Engineer: The site features a phenylalanine set in a loop beside a stretch of helix. It belongs to ribosomal RNA large subunit methyltransferase H from Pseudomonadota, and our binder is a nanobody, numbered sequentially rather than by an antibody scheme.

The target sequence is: MKITIINIANKMPSWVEDGCNEYLKRINRGKYSCQILEIKCDKNNKRSALENMELEAKKIELAIPHGSFVIALDERGKSLDSIKFAHLLEKTTLDTPQICFIIGGADGIHPSLRAKAHLNISLSAFVFPHALVRVIILEQVYRAISILENHPYHRE

The starting nanobody is: QVQLVESGGGSVQAGGSLRLSCAASGVAPRIVLMGWFRQAPGKQREFVAAIFLRLGLPYYADSVKGRFTITRDNAKNTMYLQMDSLKPEDTAVYYCNALAFDRDGKMPVYWGQGTQVTVSS

This is the structural model for those sequences.
């Protein structure tokens, strides 16, 4: 099972990067692999928010690994729980060996890309700064793997 | 249900220090992330600091970086915010929150009731 997180962001503090690496080390054991792909924001302030989102969507679409089950993170999406997410990982491993999460930029994810995603999910975590969303997703991925492997992490 | 109880607010002179505490109580939900937010009169609530409890990873807003330190005591389910070199612009109601898992695996966010911090010139 290969997991890719595509994130639209500017430069992040090194300690956020360290947090991501701690979870990546835990995930990248056994039959799972996970990577984060950072796509820089287009900094042209002469464009509308929708135009910026469209350009970002094109970059994201090119970065999505072929044959991926695509999950978009969007405030309008469905609430996802850890048990249902663990079952999604298990089922997807059988049918499609790749999952791709999309974290949009400051303006969100273009509607055309949201419509093409296989699942749109919302996290209550959006109250926190955008920089932390990737760490929260990595924690969720590791927790779901821990559920499937009956690892003590998910019980604490 | 997670219940959050803040303490440690008060009044100090500019340049002074305060230490806020946020104690989490409740059965079953596991806390992933705890944070501090603040709201000055007439302004929107803004992020101050957060900490991932399991790994102890802190994150700070630029406006408080280097002056505030967030820590945790997992044995007590308590988060602390040490606030040094306080400025009048730090005056606000400070809220703690927690991102947790409930028994159903959902990730609700719980909020405290807030504690007042007042910094005089």
């Amino acid at each position: 099972m290969k997991i890719t997180i595509i994130n639209i962001a500017n430069k992040m503090p090194s300690w956020v990067e360290d947090g991501c690496n701690e979870y990546l080390k835990r995930i990248n054991r056994g039959k799972y692999s996970c990577q984060i792909l950072e796509i820089k924001c287009d900094k042209n302030n002469k464009r509308s928010a929708l135009e910026n989102m469209e350009l970002e969507a094109k970059k994201i679409e090119l970065a999505i690994p072929h044959g991926s089950f695509v999950i978009a993170l969007d405030e309008r999406g469905k609430s996802l729980d850890s048990i249902k997410f663990a079952h999604l990982l298990e089922k997807t491993t059988l049918d499609t060996p790749q999952i791709c999460f999309i974290i949009g930029g400051a303006d969100g994810i273009h509607p055309s890309l949201r419509a093409k995603a296989h699942l749109n999910i919302s996290l209550s975590a959006f109250v926190f700064p955008h920089a932390l969303v990737r760490v929260i997703i990595l924690e969720q991925v590791y927790r779901a793997i821990s559920i499937l492997e009956n690892h003590p992490y998910h019980r604490e | 249900q997670v219940q959050l109880v803040e303490s440690g607010g008060g009044s100090v002179q500019a340049g002074g220090s305060l230490r806020l505490s946020c104690a989490a109580s409740g059965v079953a939900p596991r806390i992933v992330l705890m944070g501090w937010f603040r709201q000055a009169p007439g302004k929107q609530r803004e992020f101050v600091a957060a900490i991932f409890l399991r790994l102890g990873l802190p994150y700070y807003a630029d406006s408080v970086k280097g002056r505030f330190t967030i820590t945790r005591d997992n044995a007590k389910n308590t988060m602390y915010l040490q606030m040094d070199s306080l400025k009048p612009e730090d005056t606000a109601v400070y809220y703690c929150n927690a991102l947790a898992f409930d028994r159903d695996g959902k990730m609700p966010v719980y909020w405290g009731q807030g504690t007042q911090v007042t910094v005089s010139s």

Analyst: That phenylalanine is the target's F128. Every structure and binding effect we discuss is computed, not measured. Each round changes the nanobody and is judged against the incumbent, the best design so far.

Engineer: We begin with G35D in CDR1, where the glycine just grazes the target's F128. How does it fare?

Analyst: It comes out far behind in the prediction, with no reliable pose. Aspartate probably adds bulk and charge where an aromatic ring needs room and nonpolar surroundings.

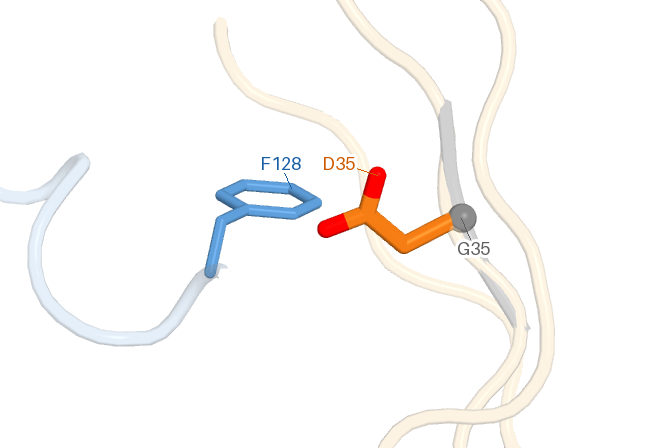
G35D near the target's F128, overlaid on the incumbent's pose, with the old side chain gray, the new one orange and target residues blue. The close-ups each come from a single predicted structure, whose polar contacts are dashed; only those that persist from model to model count as bonds in the text.

Engineer: What about A50D with Y59H, both in CDR2? A50 brushes the target's F128 and L132, while Y59 rests on its W15, V16, P129 and L132.

Analyst: The prediction puts the pair well behind and settles on no clear pose. Both changes bring polarity to a greasy surface, so either could be responsible.

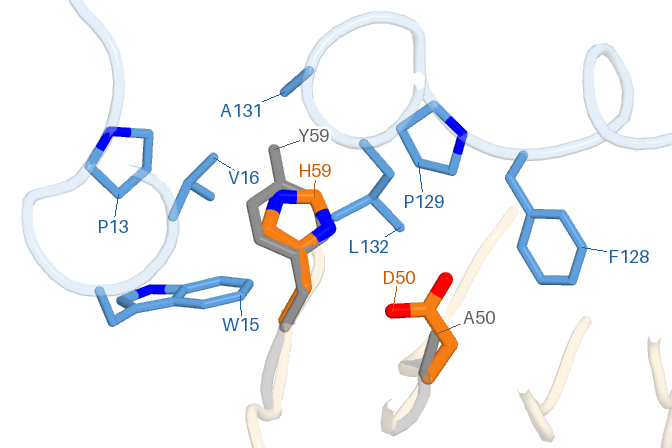
A50D and Y59H overlaid on the incumbent's pose, with the target's W15, F128, P129 and L132.

Engineer: F52 in CDR2 packs against the target's helical V135 and I136. What does F52Y do?

Analyst: It falls a long way behind in the prediction, and the pose is uncertain. Tyrosine adds only a hydroxyl, which suggests that this hydrophobic contact has no room or hydrogen-bond partner for one.

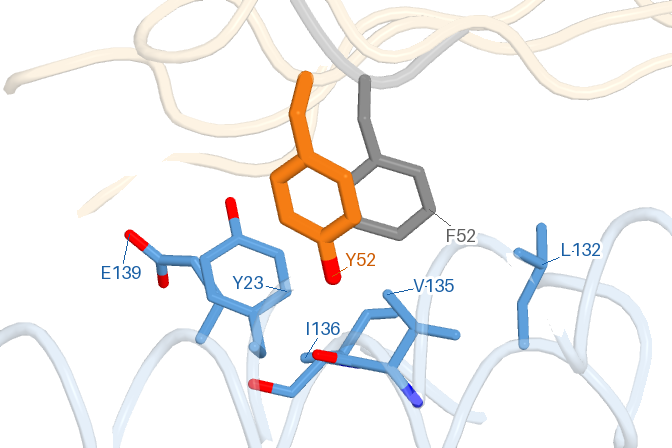
F52Y with the target's L132, V135 and I136.

Engineer: And V32I in CDR1 with G105T in CDR3? V32 leans on the target's E139, and G105 skims its L80, D81 and S82.

Analyst: This comes out about level in the prediction, so the incumbent stays. I32 keeps the E139 contact, T105 only grazes L80 and D81, and the binder's M107 picks up the target's L123. The slightly larger side chains seem to fit without adding much.

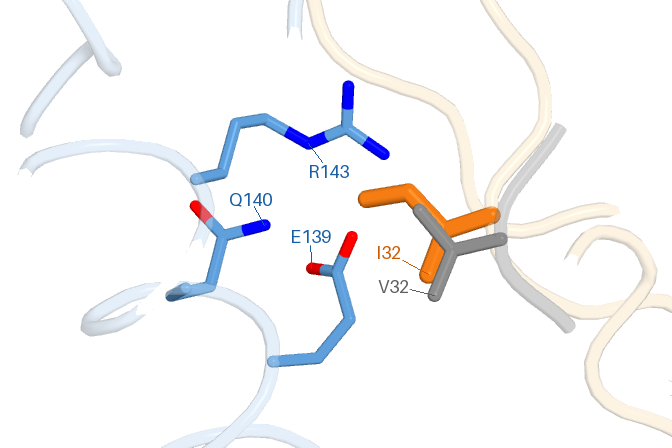
V32I beside the target's E139, Q140 and R143.

Engineer: L55 in CDR2 lies against the target's Y23 and R26. How about L55R?

Analyst: In the prediction it ends up far behind. The new arginine sits close to R26, so a nonpolar contact has probably been traded for repulsion between positive charges.

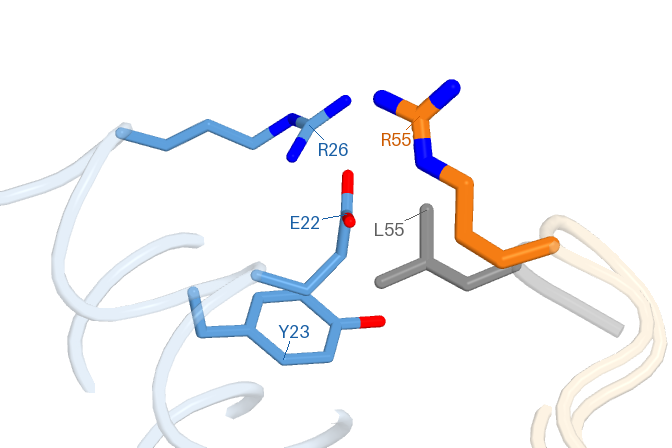
L55R with the target's E22, Y23 and R26.

Engineer: N97 in CDR3 packs on the target's F128. What happens with N97Y?

Analyst: The variant trails by a wide predicted margin and has no dependable pose. Aromatic rings can pair well, but this much larger side chain may take up the space F128 needs.

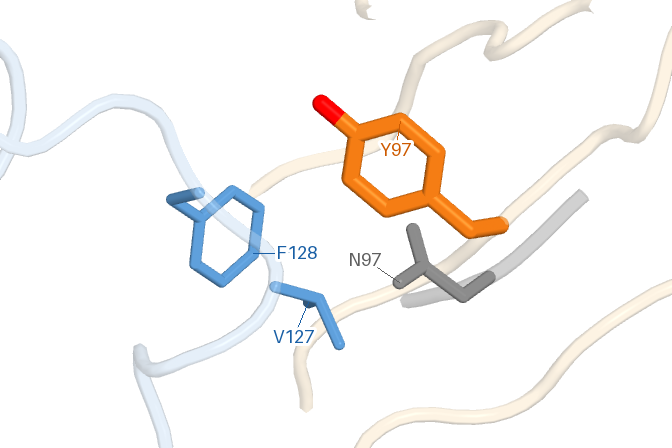
N97Y near the target's V127 and F128.

Engineer: Take L33N in CDR1 with L99V in CDR3. Both leucines touch the target's I136, with L33 also on F128 and L99 on A125.

Analyst: Together they come out far behind in the prediction, without a convincing pose. Asparagine is polar and valine is shorter, so both may weaken the hydrophobic cover over I136. Their effects can't be separated.

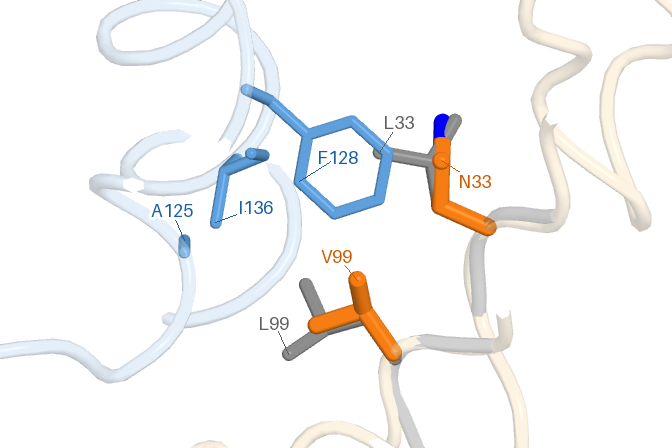
L33N and L99V overlaid on the incumbent's pose, with the target's A125, F128 and I136.

Engineer: What of G35P with F52Y? These are the glycine beside the target's F128 and the ring on its V135 and I136.

Analyst: The prediction leaves this well behind, with the pose unresolved. F52Y did that alone, so we learn little about the proline, though it could strain the backbone.

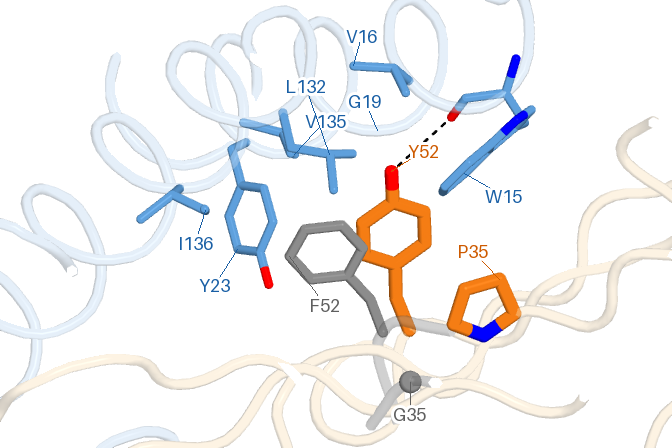
G35P and F52Y, with target residues including L132, V135 and I136.

Engineer: Suppose we make F52R and Y59Q. F52 covers the target's V135 and I136, and Y59 its W15, V16, P129 and L132.

Analyst: That lands far behind in the prediction, and no trustworthy pose emerges. Replacing both rings with flexible, charged or polar side chains likely strips away hydrophobic packing, though neither change can be blamed individually.

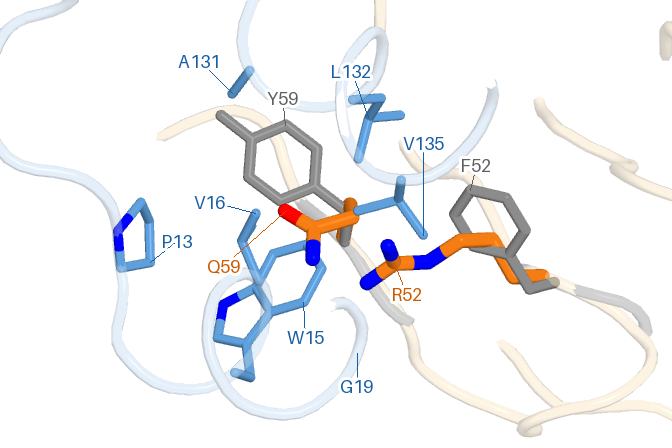
F52R and Y59Q overlaid on the incumbent's pose, with the target's W15, V16, L132 and V135.

Engineer: And Y59F alone, at that same patch of the target's W15, V16, P129 and L132?

Analyst: It comes out ahead in the prediction and becomes the incumbent. F59 keeps W15, V16 and L132, and now packs on V135 instead of P129. Dropping the hydroxyl while keeping the ring probably suits this nonpolar patch. That fits the setbacks with histidine and glutamine, although each came with another change.

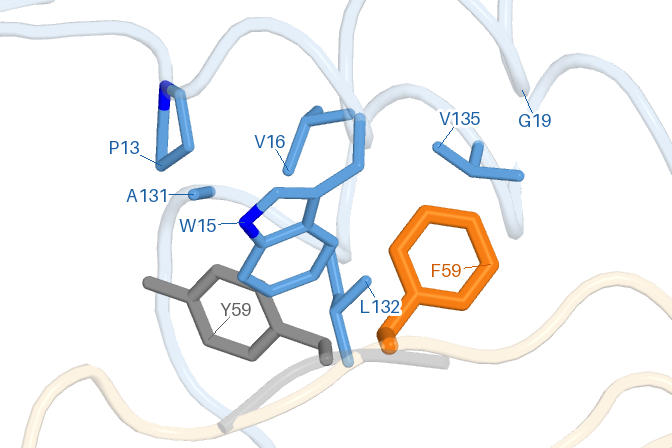
Y59F among the target's W15, V16, L132 and V135.

Engineer: With F59 in place, what do L99I and V109T do in CDR3? Both old residues now touch the target's S124, and V109 also meets its V127.

Analyst: The prediction has them roughly even with the incumbent, so neither is kept. I99 shifts to the target's F126 and F128, and T109 to A125. Meanwhile the binder's L33 loses I136 and its M107 loses Q140. The gains and losses may simply cancel.

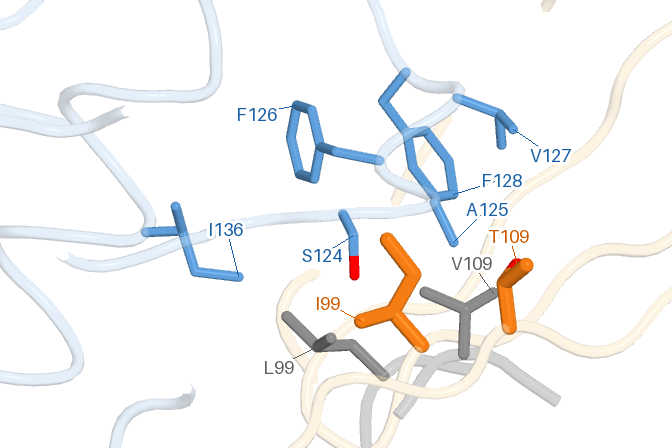
L99I and V109T with the target's S124 to F128 and I136.

Engineer: Consider V32I and L33Q in CDR1, plus D104L in CDR3. V32 touches the target's E139, L33 its F128 and I136, and D104 barely reaches its D81.

Analyst: The trio comes out far behind in the prediction, with no credible pose. V32I was tolerated earlier, so I suspect the polar glutamine against F128 and I136, echoing the round with L33N. D104L could also contribute.

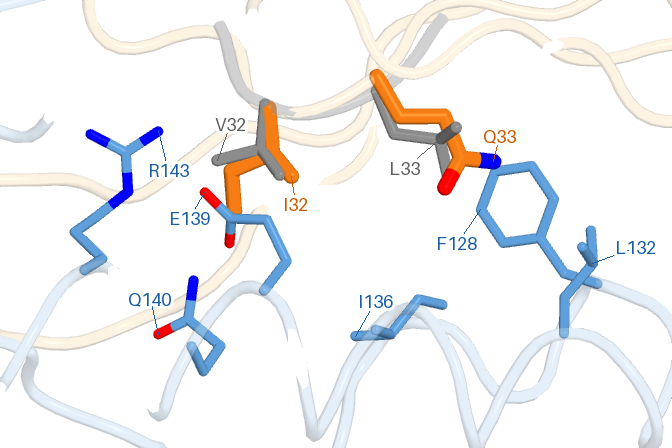
V32I and L33Q near the target's F128, I136 and E139.

Engineer: How about A50Y, R54M and P58V, all in CDR2? A50 now packs on the target's F128, and P58 grazes its W15. R54 packs on the target's Y153 and E156, hydrogen-bonding to the backbone of the first and forming a salt bridge with the second.

Analyst: They finish a long way behind in the prediction. Y50 touches F128 and L132, M54 rests on Y142 and Y153, and V58 makes no lasting contact. The binder's F37, F47 and F101 gain contacts, but its F59 loses L132. Losing R54's polar bonds may hurt, as may crowding from Y50, but no single cause stands out.

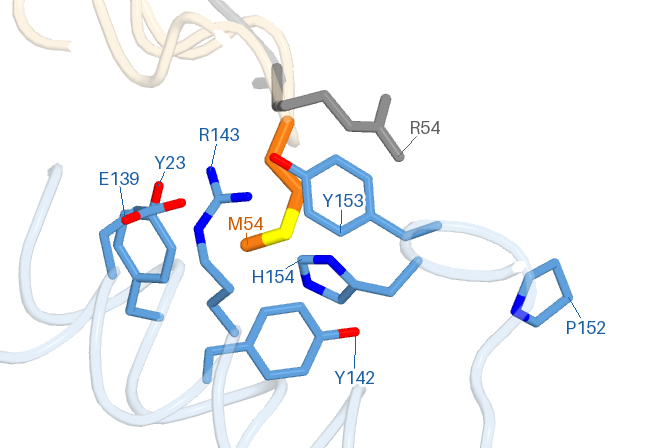
R54M with the target's Y142, Y153 and H154.

Engineer: What about P108D with V109L in CDR3? P108 only brushes the target's S124, while V109 packs on S124 and V127.

Analyst: The prediction places this pair ahead, and both changes join F59 in the incumbent. D108 still only brushes S124, but L109 spans V127 and F128, and the binder's M107 gains the target's L123. Leucine's longer nonpolar reach is a plausible reason, though removing proline may also let the loop settle differently.

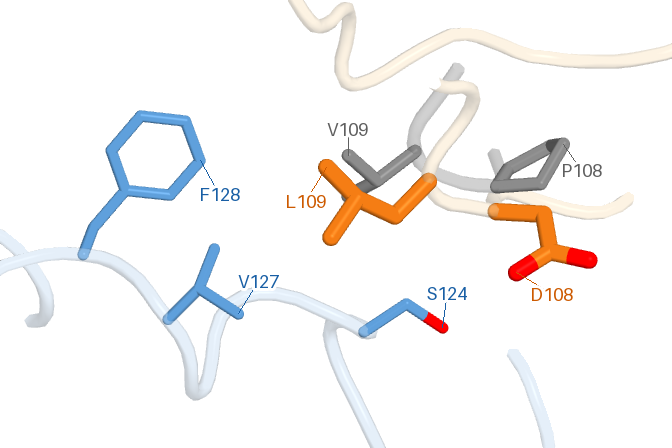
P108D and V109L beside the target's S124, V127 and F128.

Engineer: Now take R54D in CDR2, with F101H and M107L in CDR3. R54 packs on the target's Y153 and E156, with a salt bridge and a backbone hydrogen bond to E156. F101 lies on its S82 and R143. M107 packs on its L80, L123 and Q140, and makes backbone hydrogen bonds to L80 and S124.

Analyst: This set comes out ahead in the prediction, and all three enter the incumbent. D54 keeps Y153 but switches polar partners, forming a salt bridge with the target's R26 and a hydrogen bond to Y23. H101 keeps the old contacts and adds a hydrogen bond to Q140, while L107 preserves what methionine did.

Nearby packing shifts too: the binder's R30 gains R155, F52 exchanges E139 for L132, L55 exchanges R26 for G19, and L33 loses I136. A negative charge by R26 makes sense given the setback with L55R, but no change here earns the credit alone.

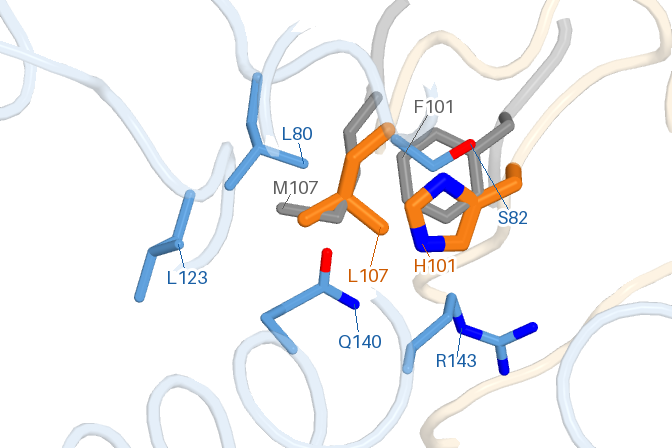
F101H and M107L with the target's L80, S82, L123, Q140 and R143.

Engineer: Which design is best overall?

Analyst: That last one, carrying R54D, Y59F, F101H, M107L, P108D and V109L. It comes out far ahead of the start in the prediction, with a confidently modelled interface.

Its sequence is: QVQLVESGGGSVQAGGSLRLSCAASGVAPRIVLMGWFRQAPGKQREFVAAIFLDLGLPFYADSVKGRFTITRDNAKNTMYLQMDSLKPEDTAVYYCNALAHDRDGKLDLYWGQGTQVTVSS

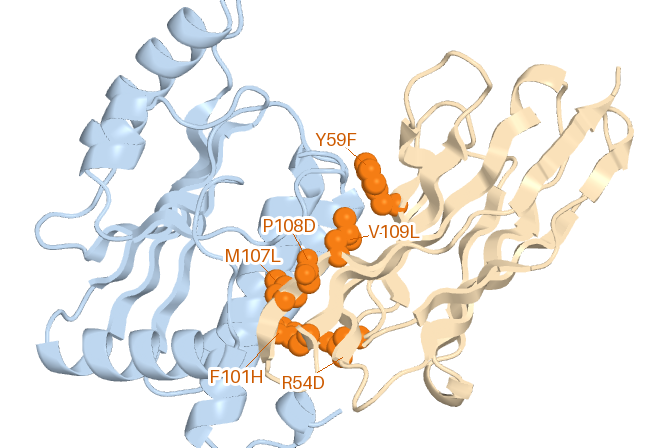
The whole final complex, with the target pale blue, the binder pale orange and side chains that differ from the start as orange spheres.

Engineer: So what does this target want from a binder?

Analyst: The predictions favor a close-fitting, largely nonpolar pocket for the target's F128, lined by the binder's L33, F37, F47, A50, N97 and L109, with glycine kept at 35. They favor phenylalanine at binder positions 52 and 59, which between them cover the target's W15, P129, L132, V135 and I136. Aliphatic side chains suit 55, 99 and 107, and L107 also holds the target's L80 and S124 through backbone hydrogen bonds.

Around that core, the favored design has an acid at 54 facing the target's R26 and a histidine at 101 bonding to its Q140, though these were only tried together. The predictions argue against charge at 35, a bulky ring at 97, a hydroxyl on either phenylalanine and positive charge at 55. Less certainly, since those changes came in combinations, they also discourage polar side chains at 33 and 50.